User: An aspartate sits between a methionine and a valine on one face of a helix in my target, bacterial histidine triad nucleotide-binding protein 1. How does this nanobody meet that site?

Target: MGEKGITRDRAGLASTCEFYCEKILKGLLDVPVYFENDQVFAFHHTNPIWENHVVLLPKRHIESLITLEEADNDLLLELMRTAKMIASDFMVRCGAARVYTNLGEYQSSKHLHWHIGCGKQLRPY

Starting nanobody: QWQLVESGGGLVQAGGSLRLSCTASGFTFSDYNMAWYRQTAGNEREWVAFIPVSGLTYYAKSVKGRFTISRDNAKNTVYLQMNSLKPEDTAVYYCATGPPSGGRRGSIHWGQGTPVTVSS

The two are predicted to dock like this:
Amino acid sequence: MGEKGITRDRAGLASTCEFYCEKILKGLLDVPVYFENDQVFAFHHTNPIWENHVVLLPKRHIESLITLEEADNDLLLELMRTAKMIASDFMVRCGAARVYTNLGEYQSSKHLHWHIGCGKQLRPY
Amino acid sequence: QWQLVESGGGLVQAGGSLRLSCTASGFTFSDYNMAWYRQTAGNEREWVAFIPVSGLTYYAKSVKGRFTISRDNAKNTVYLQMNSLKPEDTAVYYCATGPPSGGRRGSIHWGQGTPVTVSS
Repeated sequence: MGEKGITRDRAGLASTCEFYCEKILKGLLDVPVYFENDQVFAFHHTNPIWENHVVLLPKRHIESLITLEEADNDLLLELMRTAKMIASDFMVRCGAARVYTNLGEYQSSKHLHWHIGCGKQLRPY
Repeated sequence: QWQLVESGGGLVQAGGSLRLSCTASGFTFSDYNMAWYRQTAGNEREWVAFIPVSGLTYYAKSVKGRFTISRDNAKNTVYLQMNSLKPEDTAVYYCATGPPSGGRRGSIHWGQGTPVTVSS
């Protein structure tokens, strides 16, 4: 049951982020780009929790924070450099920012991504 | 009508400098993040520099210390000062805007590009 093994996990919930992230990276879903380079992609969340809500992910598939290997160290540094850039911008805009990544059952998709958010909360998370 | 118009490209010797400009119209420039990208033949566009609405500045590793992005909101213009140019900097340079801050998001908008050639 390769990557799509989540189909037995509950179609609507389990597949949302992975399907979404995969379509976004392939250019099949048009999303508002925050920042992009050859290693990472960041976009404004299409259903944001906060007024400013960016999702940051590597272009190469990595399942989660805890599945990173030493071969991924340069990519992790670029992810953290990018997260710092986004969070610094949000600190100027809002005076506060959240930066987090979900693991395990809190992940809707098995593609590593960070949430970076600031401003008024628009919906429960 | 959204427009982004780049200028200032040209031919320059290695070690030289160029200043690129990108003038925007048709939108409230001060509400938008701005970026520079570049593209060599047969390759995808590569990010170079980024200046969000906050005015902080960020650079690709390959250009940090040599290039400076800045913006003048009164003139609706973003700049890229390129110093210590290398042949590897040869590309078509594009300015781009991100989505408006604080609202519903849009796609990246691009200019037509300005070519830069750095001869060795």

Advisor: The complexes here are modelled, so structures and binding outcomes alike are predictions rather than measurements. Numbering is sequential along each chain, with no antibody scheme.

That aspartate is target D89. In the binder's CDR2, P52 rests against it and S54 hydrogen-bonds to it. Binder L56 lies against target S88 and V92, while binder F50 and Y58 meet target M85. Framework W47 covers target F35 and N37, and CDR3 reaches target P32 and V33.

User: The first round changes binder L to T at position 56 and G to S at 102. Is weaker binding predicted than at the start?

Advisor: Yes, weaker binding is predicted. The variant cannot be placed reliably. Threonine may cover target S88 and V92 less well than leucine does, while binder G102 has no stable contact to lose, but the changes are not tested separately.

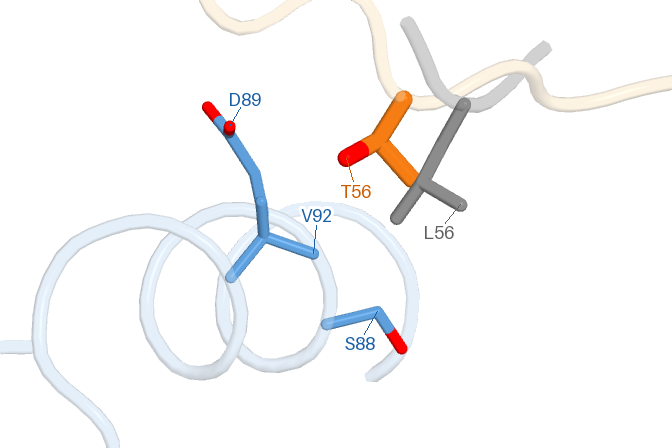
L to T at position 56 near target S88, D89 and V92, with the old side chain gray, the new one orange and target residues blue. Only one of the repeated predictions is pictured each time, with dashes for its possible hydrogen bonds; some don't hold up in repeat predictions, and the text doesn't count them.

User: Gain, loss or no change from R to Y at position 104?

Advisor: A predicted loss. This CDR3 arginine has no lasting contact, and tyrosine only grazes target D30, V31 and P32. The contacts do not explain the drop.

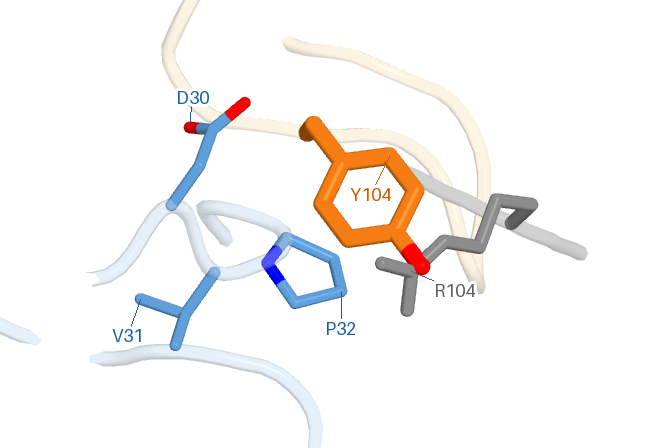
R to Y at position 104 near target D30, V31 and P32, with the old binder overlaid on the new pose.

User: How does S to E at position 54, with Y to T at 59, fare against the running best?

Advisor: It is predicted to fare far worse, with no dependable pose. Glutamate would put a negative charge beside target D89, where serine makes a hydrogen bond. Binder Y59 bonds to target R81 through its backbone, which threonine could in principle preserve, though either change may contribute.

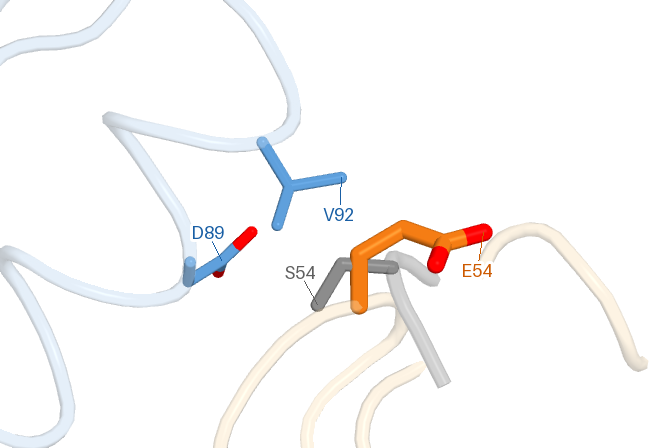
S to E at position 54 beside target D89 and V92.

User: True or false: S to R at position 54, with S to H at 107, is predicted to bind less tightly than the running best.

Advisor: True, predicted binding is much weaker, and the pose is uncertain. Binder S107 has no regular partner. Arginine at 54 would complement the charge of target D89, but may be too long for the space serine occupies.

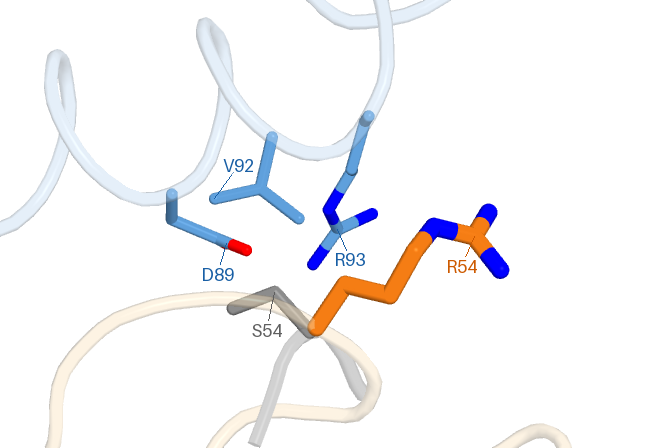
S to R at position 54, overlaid on the earlier pose near target D89, V92 and R93.

User: Does Y to F at position 58 weaken the modelled interaction?

Advisor: No, the modelled interaction tightens, and this becomes the running best. Removing the hydroxyl gives up a hydrogen bond to the backbone of target M85, while the ring stays against that methionine. The bond may not repay the cost of stripping water from a hydroxyl at this greasy spot.

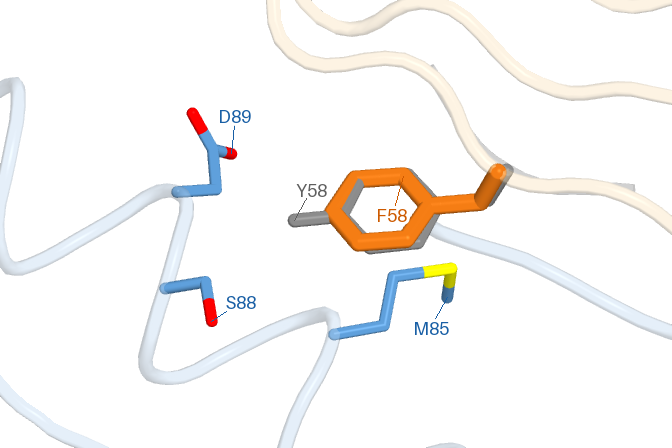
Y to F at position 58 with target M85, S88 and D89.

User: Quick check on S to N at position 54 with G to E at 102: gain, loss, or wash?

Advisor: A large predicted loss, with no trustworthy pose. Asparagine can form hydrogen bonds, but may not fit against target D89 and V92 as serine does. Binder G102 has no steady partner, though glutamate there could alter CDR3's shape.

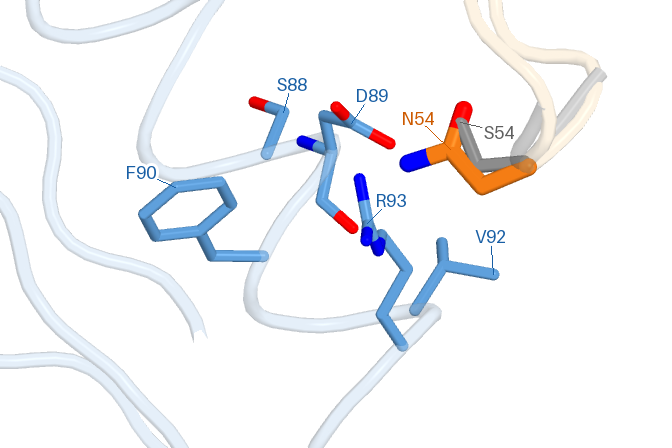
S to N at position 54, overlaid on the earlier pose near target D89, V92 and R93.

User: Would one expect F to Y at position 50 to bind less well than the running best?

Advisor: Yes, far weaker binding is expected. Binder F50 nestles against target Y34, F35 and M85, and the tyrosine variant finds no convincing placement. Only a hydroxyl is added, which suggests that this hydrophobic patch lacks room or a partner for it.

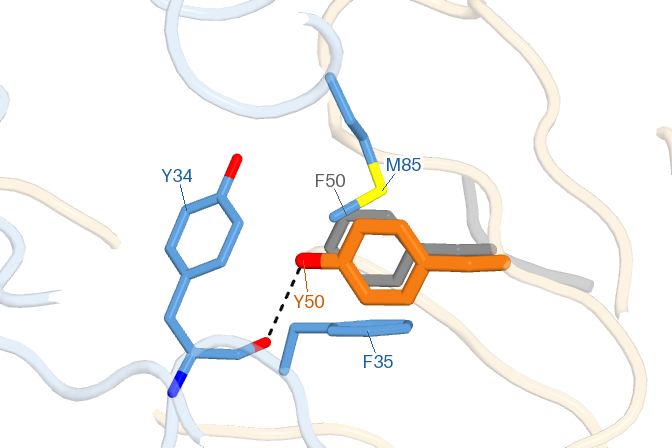
F to Y at position 50 among target Y34, F35 and M85.

User: Gain, loss or no change from F to L at position 50 with S to Y at 54?

Advisor: A large computed loss, and the pose is unresolved. Leucine removes the ring that meets target Y34, F35 and M85, while tyrosine puts bulk where serine bonds to target D89. Either could be responsible.

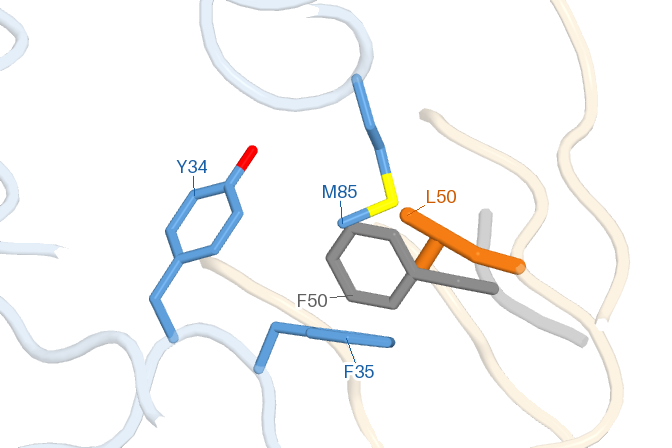
F to L at position 50 among target Y34, F35 and M85.

User: How does P to S at both positions 52 and 99 fare?

Advisor: It fares better in the prediction, and both serines join F58 in the running best. Binder S52 hydrogen-bonds to target D89, which proline can only lean on. At 99, proline's packing against target P32 and backbone bond to target H44 disappear, with no stable replacement in this model.

The pose also shifts. Binder N33 bonds to the backbone of target Y34, binder F58 reaches target F35, and binder L56 trades target V92 for D89. A new hydrogen-bond donor for the aspartate is a plausible benefit, but neither change is isolated.

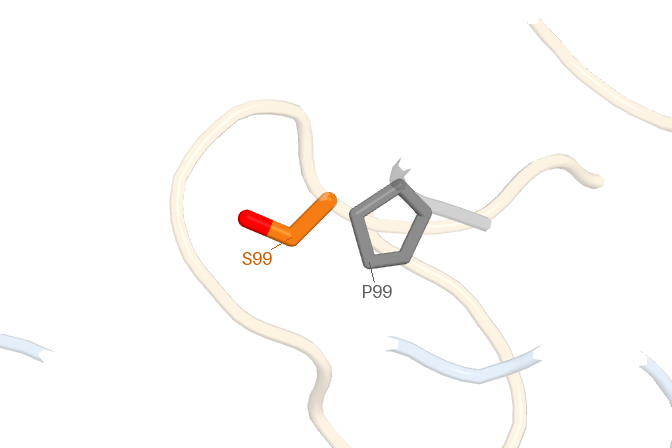
P to S at position 99, with the old binder overlaid on the new pose and no target residue near enough to draw.

User: True or false: L to D at position 56, with R to Q at 104, is expected to bind less tightly than the running best.

Advisor: True, it is predicted to bind far less tightly. Binder D56 forms a salt bridge with target K84, replacing leucine's packing against S88 and D89. Binder Q104 hydrogen-bonds to target H44 and, through its backbone, R93, whereas arginine merely brushes target D30. But the pose moves, binder S52 and S54 lose their bonds to target D89, and binder N33 loses its bond to target Y34. The new contacts apparently cannot compensate.

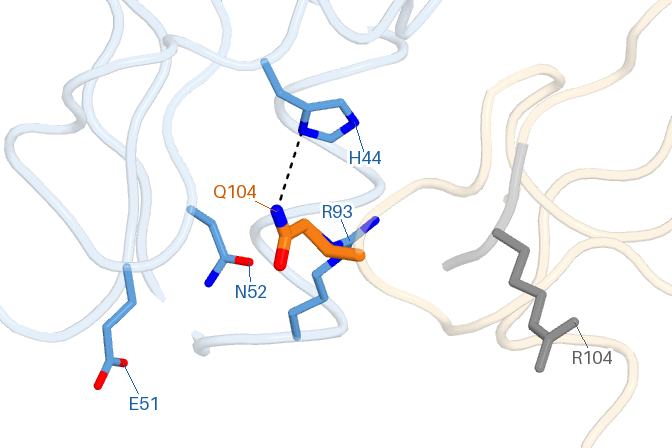
R to Q at position 104 near target H44 and R93, with the old binder overlaid on the new pose.

User: Does L to M at position 56 weaken the computed interaction?

Advisor: Yes, the predicted interaction weakens sharply. Leucine sits against target S88 and D89, while the methionine variant has no reliable pose. Both are hydrophobic, so shape probably matters, with a longer, unbranched chain fitting poorly.

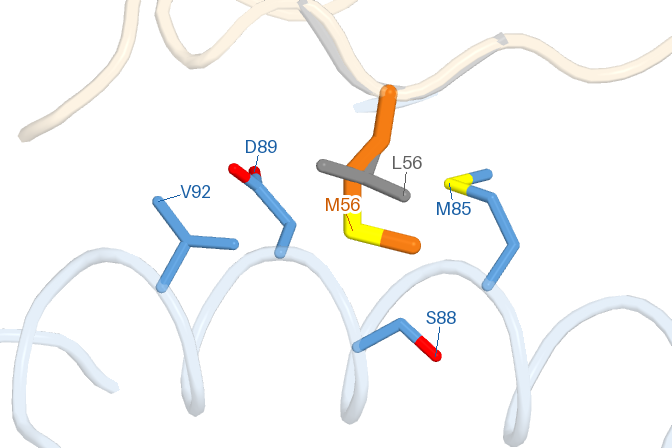
L to M at position 56, overlaid on the earlier pose near target M85, S88, D89 and V92.

User: Is weaker binding expected from N to Y at position 33 with L to H at 56?

Advisor: Yes, much weaker binding is predicted, with no clear placement. Tyrosine replaces the CDR1 asparagine that bonds to the backbone of target Y34, and histidine brings a polar ring to leucine's spot on the helix. Either could spoil the fit.

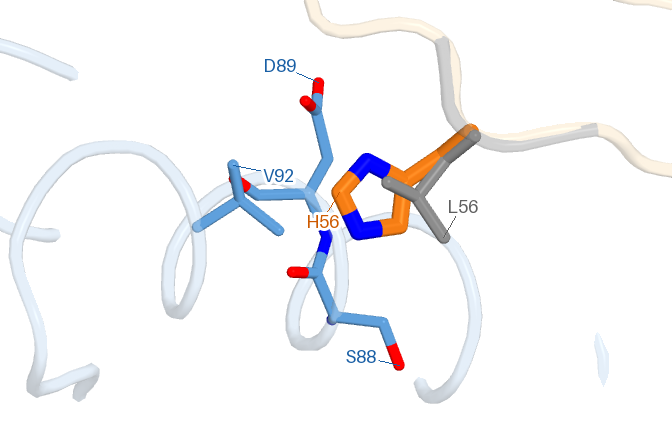
L to H at position 56, overlaid on the earlier pose near target S88, D89 and V92.

User: Gain, loss or no change from N to D at position 33 with S to R at 54?

Advisor: A large predicted loss, without a settled pose. Aspartate lacks asparagine's amide donor, which may be needed for the bond to target Y34. Arginine removes the small hydroxyl partner of target D89. Their effects cannot be separated here.

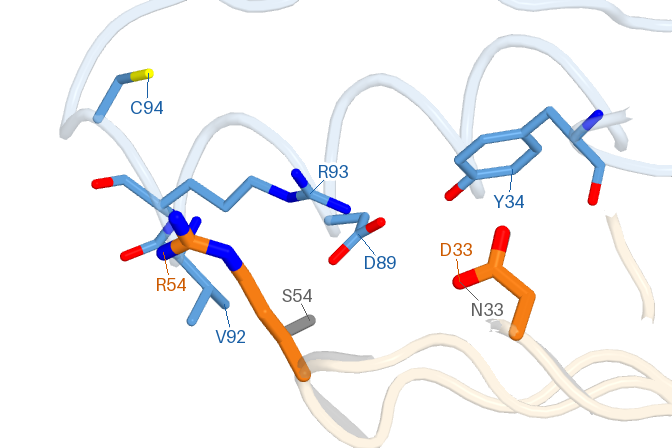
S to R at position 54 and N to D at 33, overlaid on the earlier pose near target Y34, D89, V92 and R93.

User: How does S to D at position 101 fare against the running best?

Advisor: It is predicted to fare worse. Neither residue holds a contact with the target in this comparison, so the contacts leave the result unexplained.

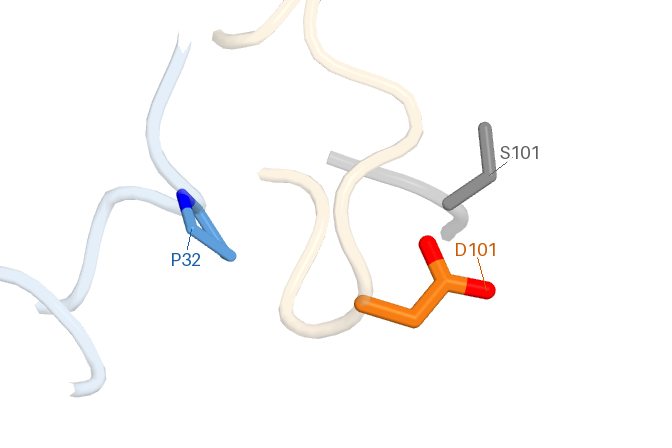
S to D at position 101 near target P32, with the old binder overlaid on the new pose.

User: True or false: L to V at position 56, with G to S at 102, is expected to bind less tightly than the running best.

Advisor: False; it is predicted to bind more tightly, and both changes are carried forward. Valine keeps the contacts with target S88 and D89, and binder S52 now also nestles against D89. Binder S102 has no steady contact, where glycine skims target P32.

A compact hydrophobic residue may let CDR2 sit more snugly, though valine is not tested alone. The first round's loss pairs S102 with similarly shaped but polar threonine, which fits that reading, albeit in a different background.

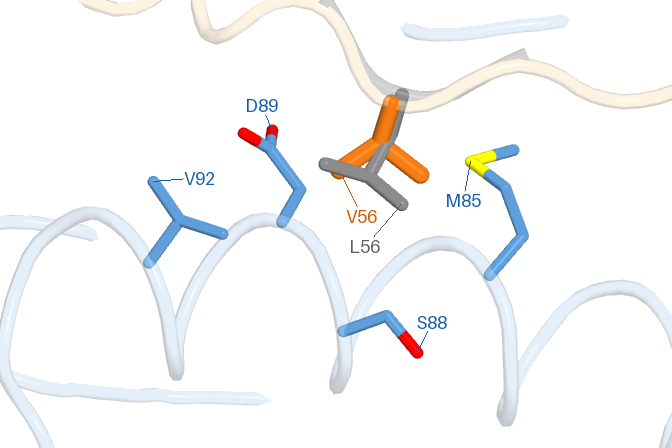
L to V at position 56 with target M85, S88, D89 and V92.

User: Quick check on V to W at position 53 with G to E at 106: gain, loss, or wash?

Advisor: A large computed loss. Tryptophan lies against target R93, which valine hardly reaches, while glutamate loses glycine's faint contact with target D30 through V33. Binder V56 gains contact with target M85, and the backbone of binder S101 bonds to R93. However, binder N33 and Y37 lose their bonds to the backbone of target Y34 and E36, and binder K64 replaces K61 as the like charge near target R81. The lost bonds may outweigh the added packing.

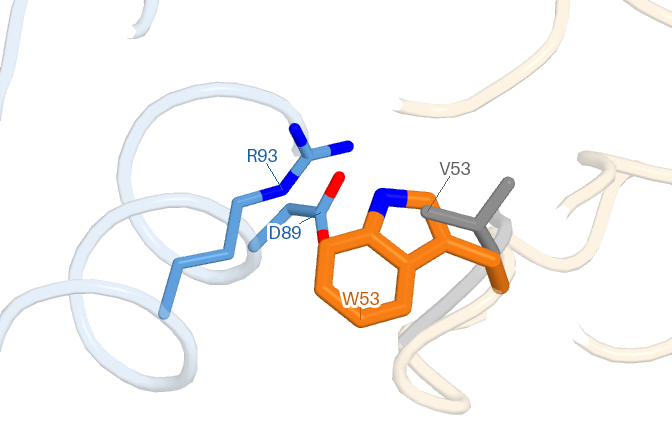
V to W at position 53 beside target D89 and R93.

User: Does R to Y at position 104 weaken the modelled interaction in the current running best?

Advisor: No, predicted binding is essentially unaffected, and arginine stays. Tyrosine rests against target D30 and V31, where arginine has no lasting contact. The same change loses in the starting design, so its effect seems to depend on the surrounding sequence.

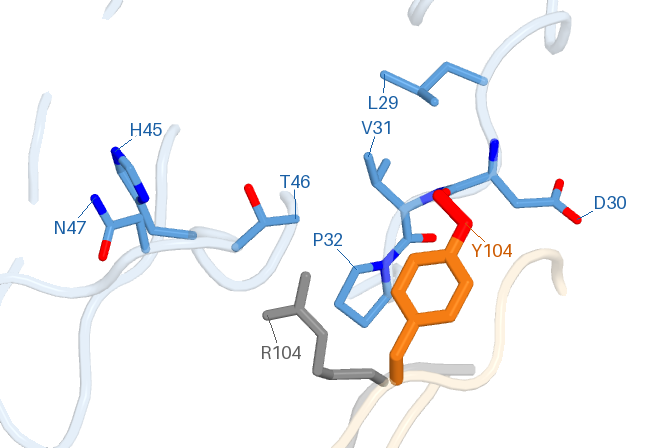
R to Y at position 104 near target D30, V31 and P32.

User: Quick check on V to Y at position 56 with S to L at 99: gain, loss, or wash?

Advisor: A large predicted loss, with no credible pose. Tyrosine may crowd target S88 and D89 where valine fits. In the running best, binder S99 now touches target P32 and forms a backbone-to-backbone hydrogen bond with target V33, which leucine could also disturb.

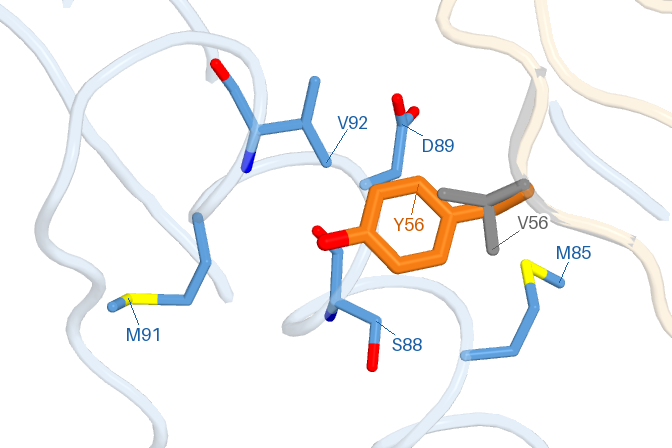
V to Y at position 56, overlaid on the earlier pose near target M85, S88, D89 and V92.

User: Which design ranks best overall?

Advisor: The one combining Y to F at position 58, P to S at 52 and 99, L to V at 56, and G to S at 102. It is predicted to bind far better than the start, and its interface is modelled with confidence.

Final nanobody: QWQLVESGGGLVQAGGSLRLSCTASGFTFSDYNMAWYRQTAGNEREWVAFISVSGVTFYAKSVKGRFTISRDNAKNTVYLQMNSLKPEDTAVYYCATGSPSSGRRGSIHWGQGTPVTVSS

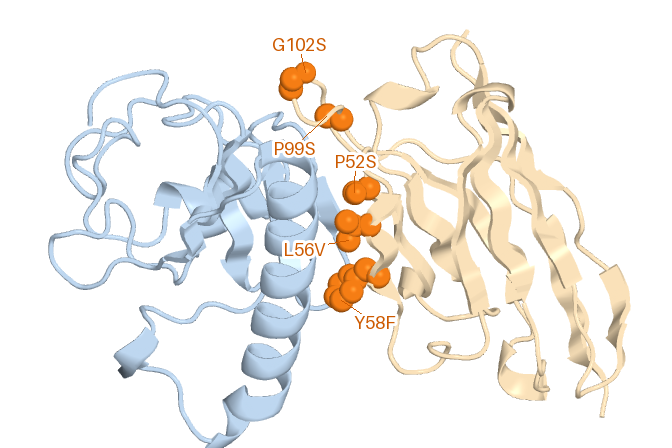
The final complex, with the target pale blue, the binder pale orange and side chains that differ from the start as orange spheres.

User: What does this target want from a binder?

Advisor: The predictions favor a close-fitting CDR2. Around target D89, that means small hydrogen-bond donors, with serine at binder positions 52 and 54. Every larger residue tried at 54 fares far worse, though always alongside another change. Position 56 appears to suit a compact, branched hydrophobic side chain such as valine. Over target F35 and M85, phenylalanine beats tyrosine at both binder positions 50 and 58, each tested alone.

Around that core, the favored design keeps binder N33 and Y37 bonded to the backbone of the target's strand, W47 against target F35 and N37, and the backbone of Y59 bonded to target R81. In CDR3, S99 and I108 meet the target's loop at V33, and S101 meets target H44.

The predictions argue against bulk at binder position 54, long, aromatic or polar side chains at 56, ring hydroxyls at 50 and 58, and aspartate at 101. They also disfavor new peripheral contacts that come at the cost of the hydrogen bonds to target D89 and the strand.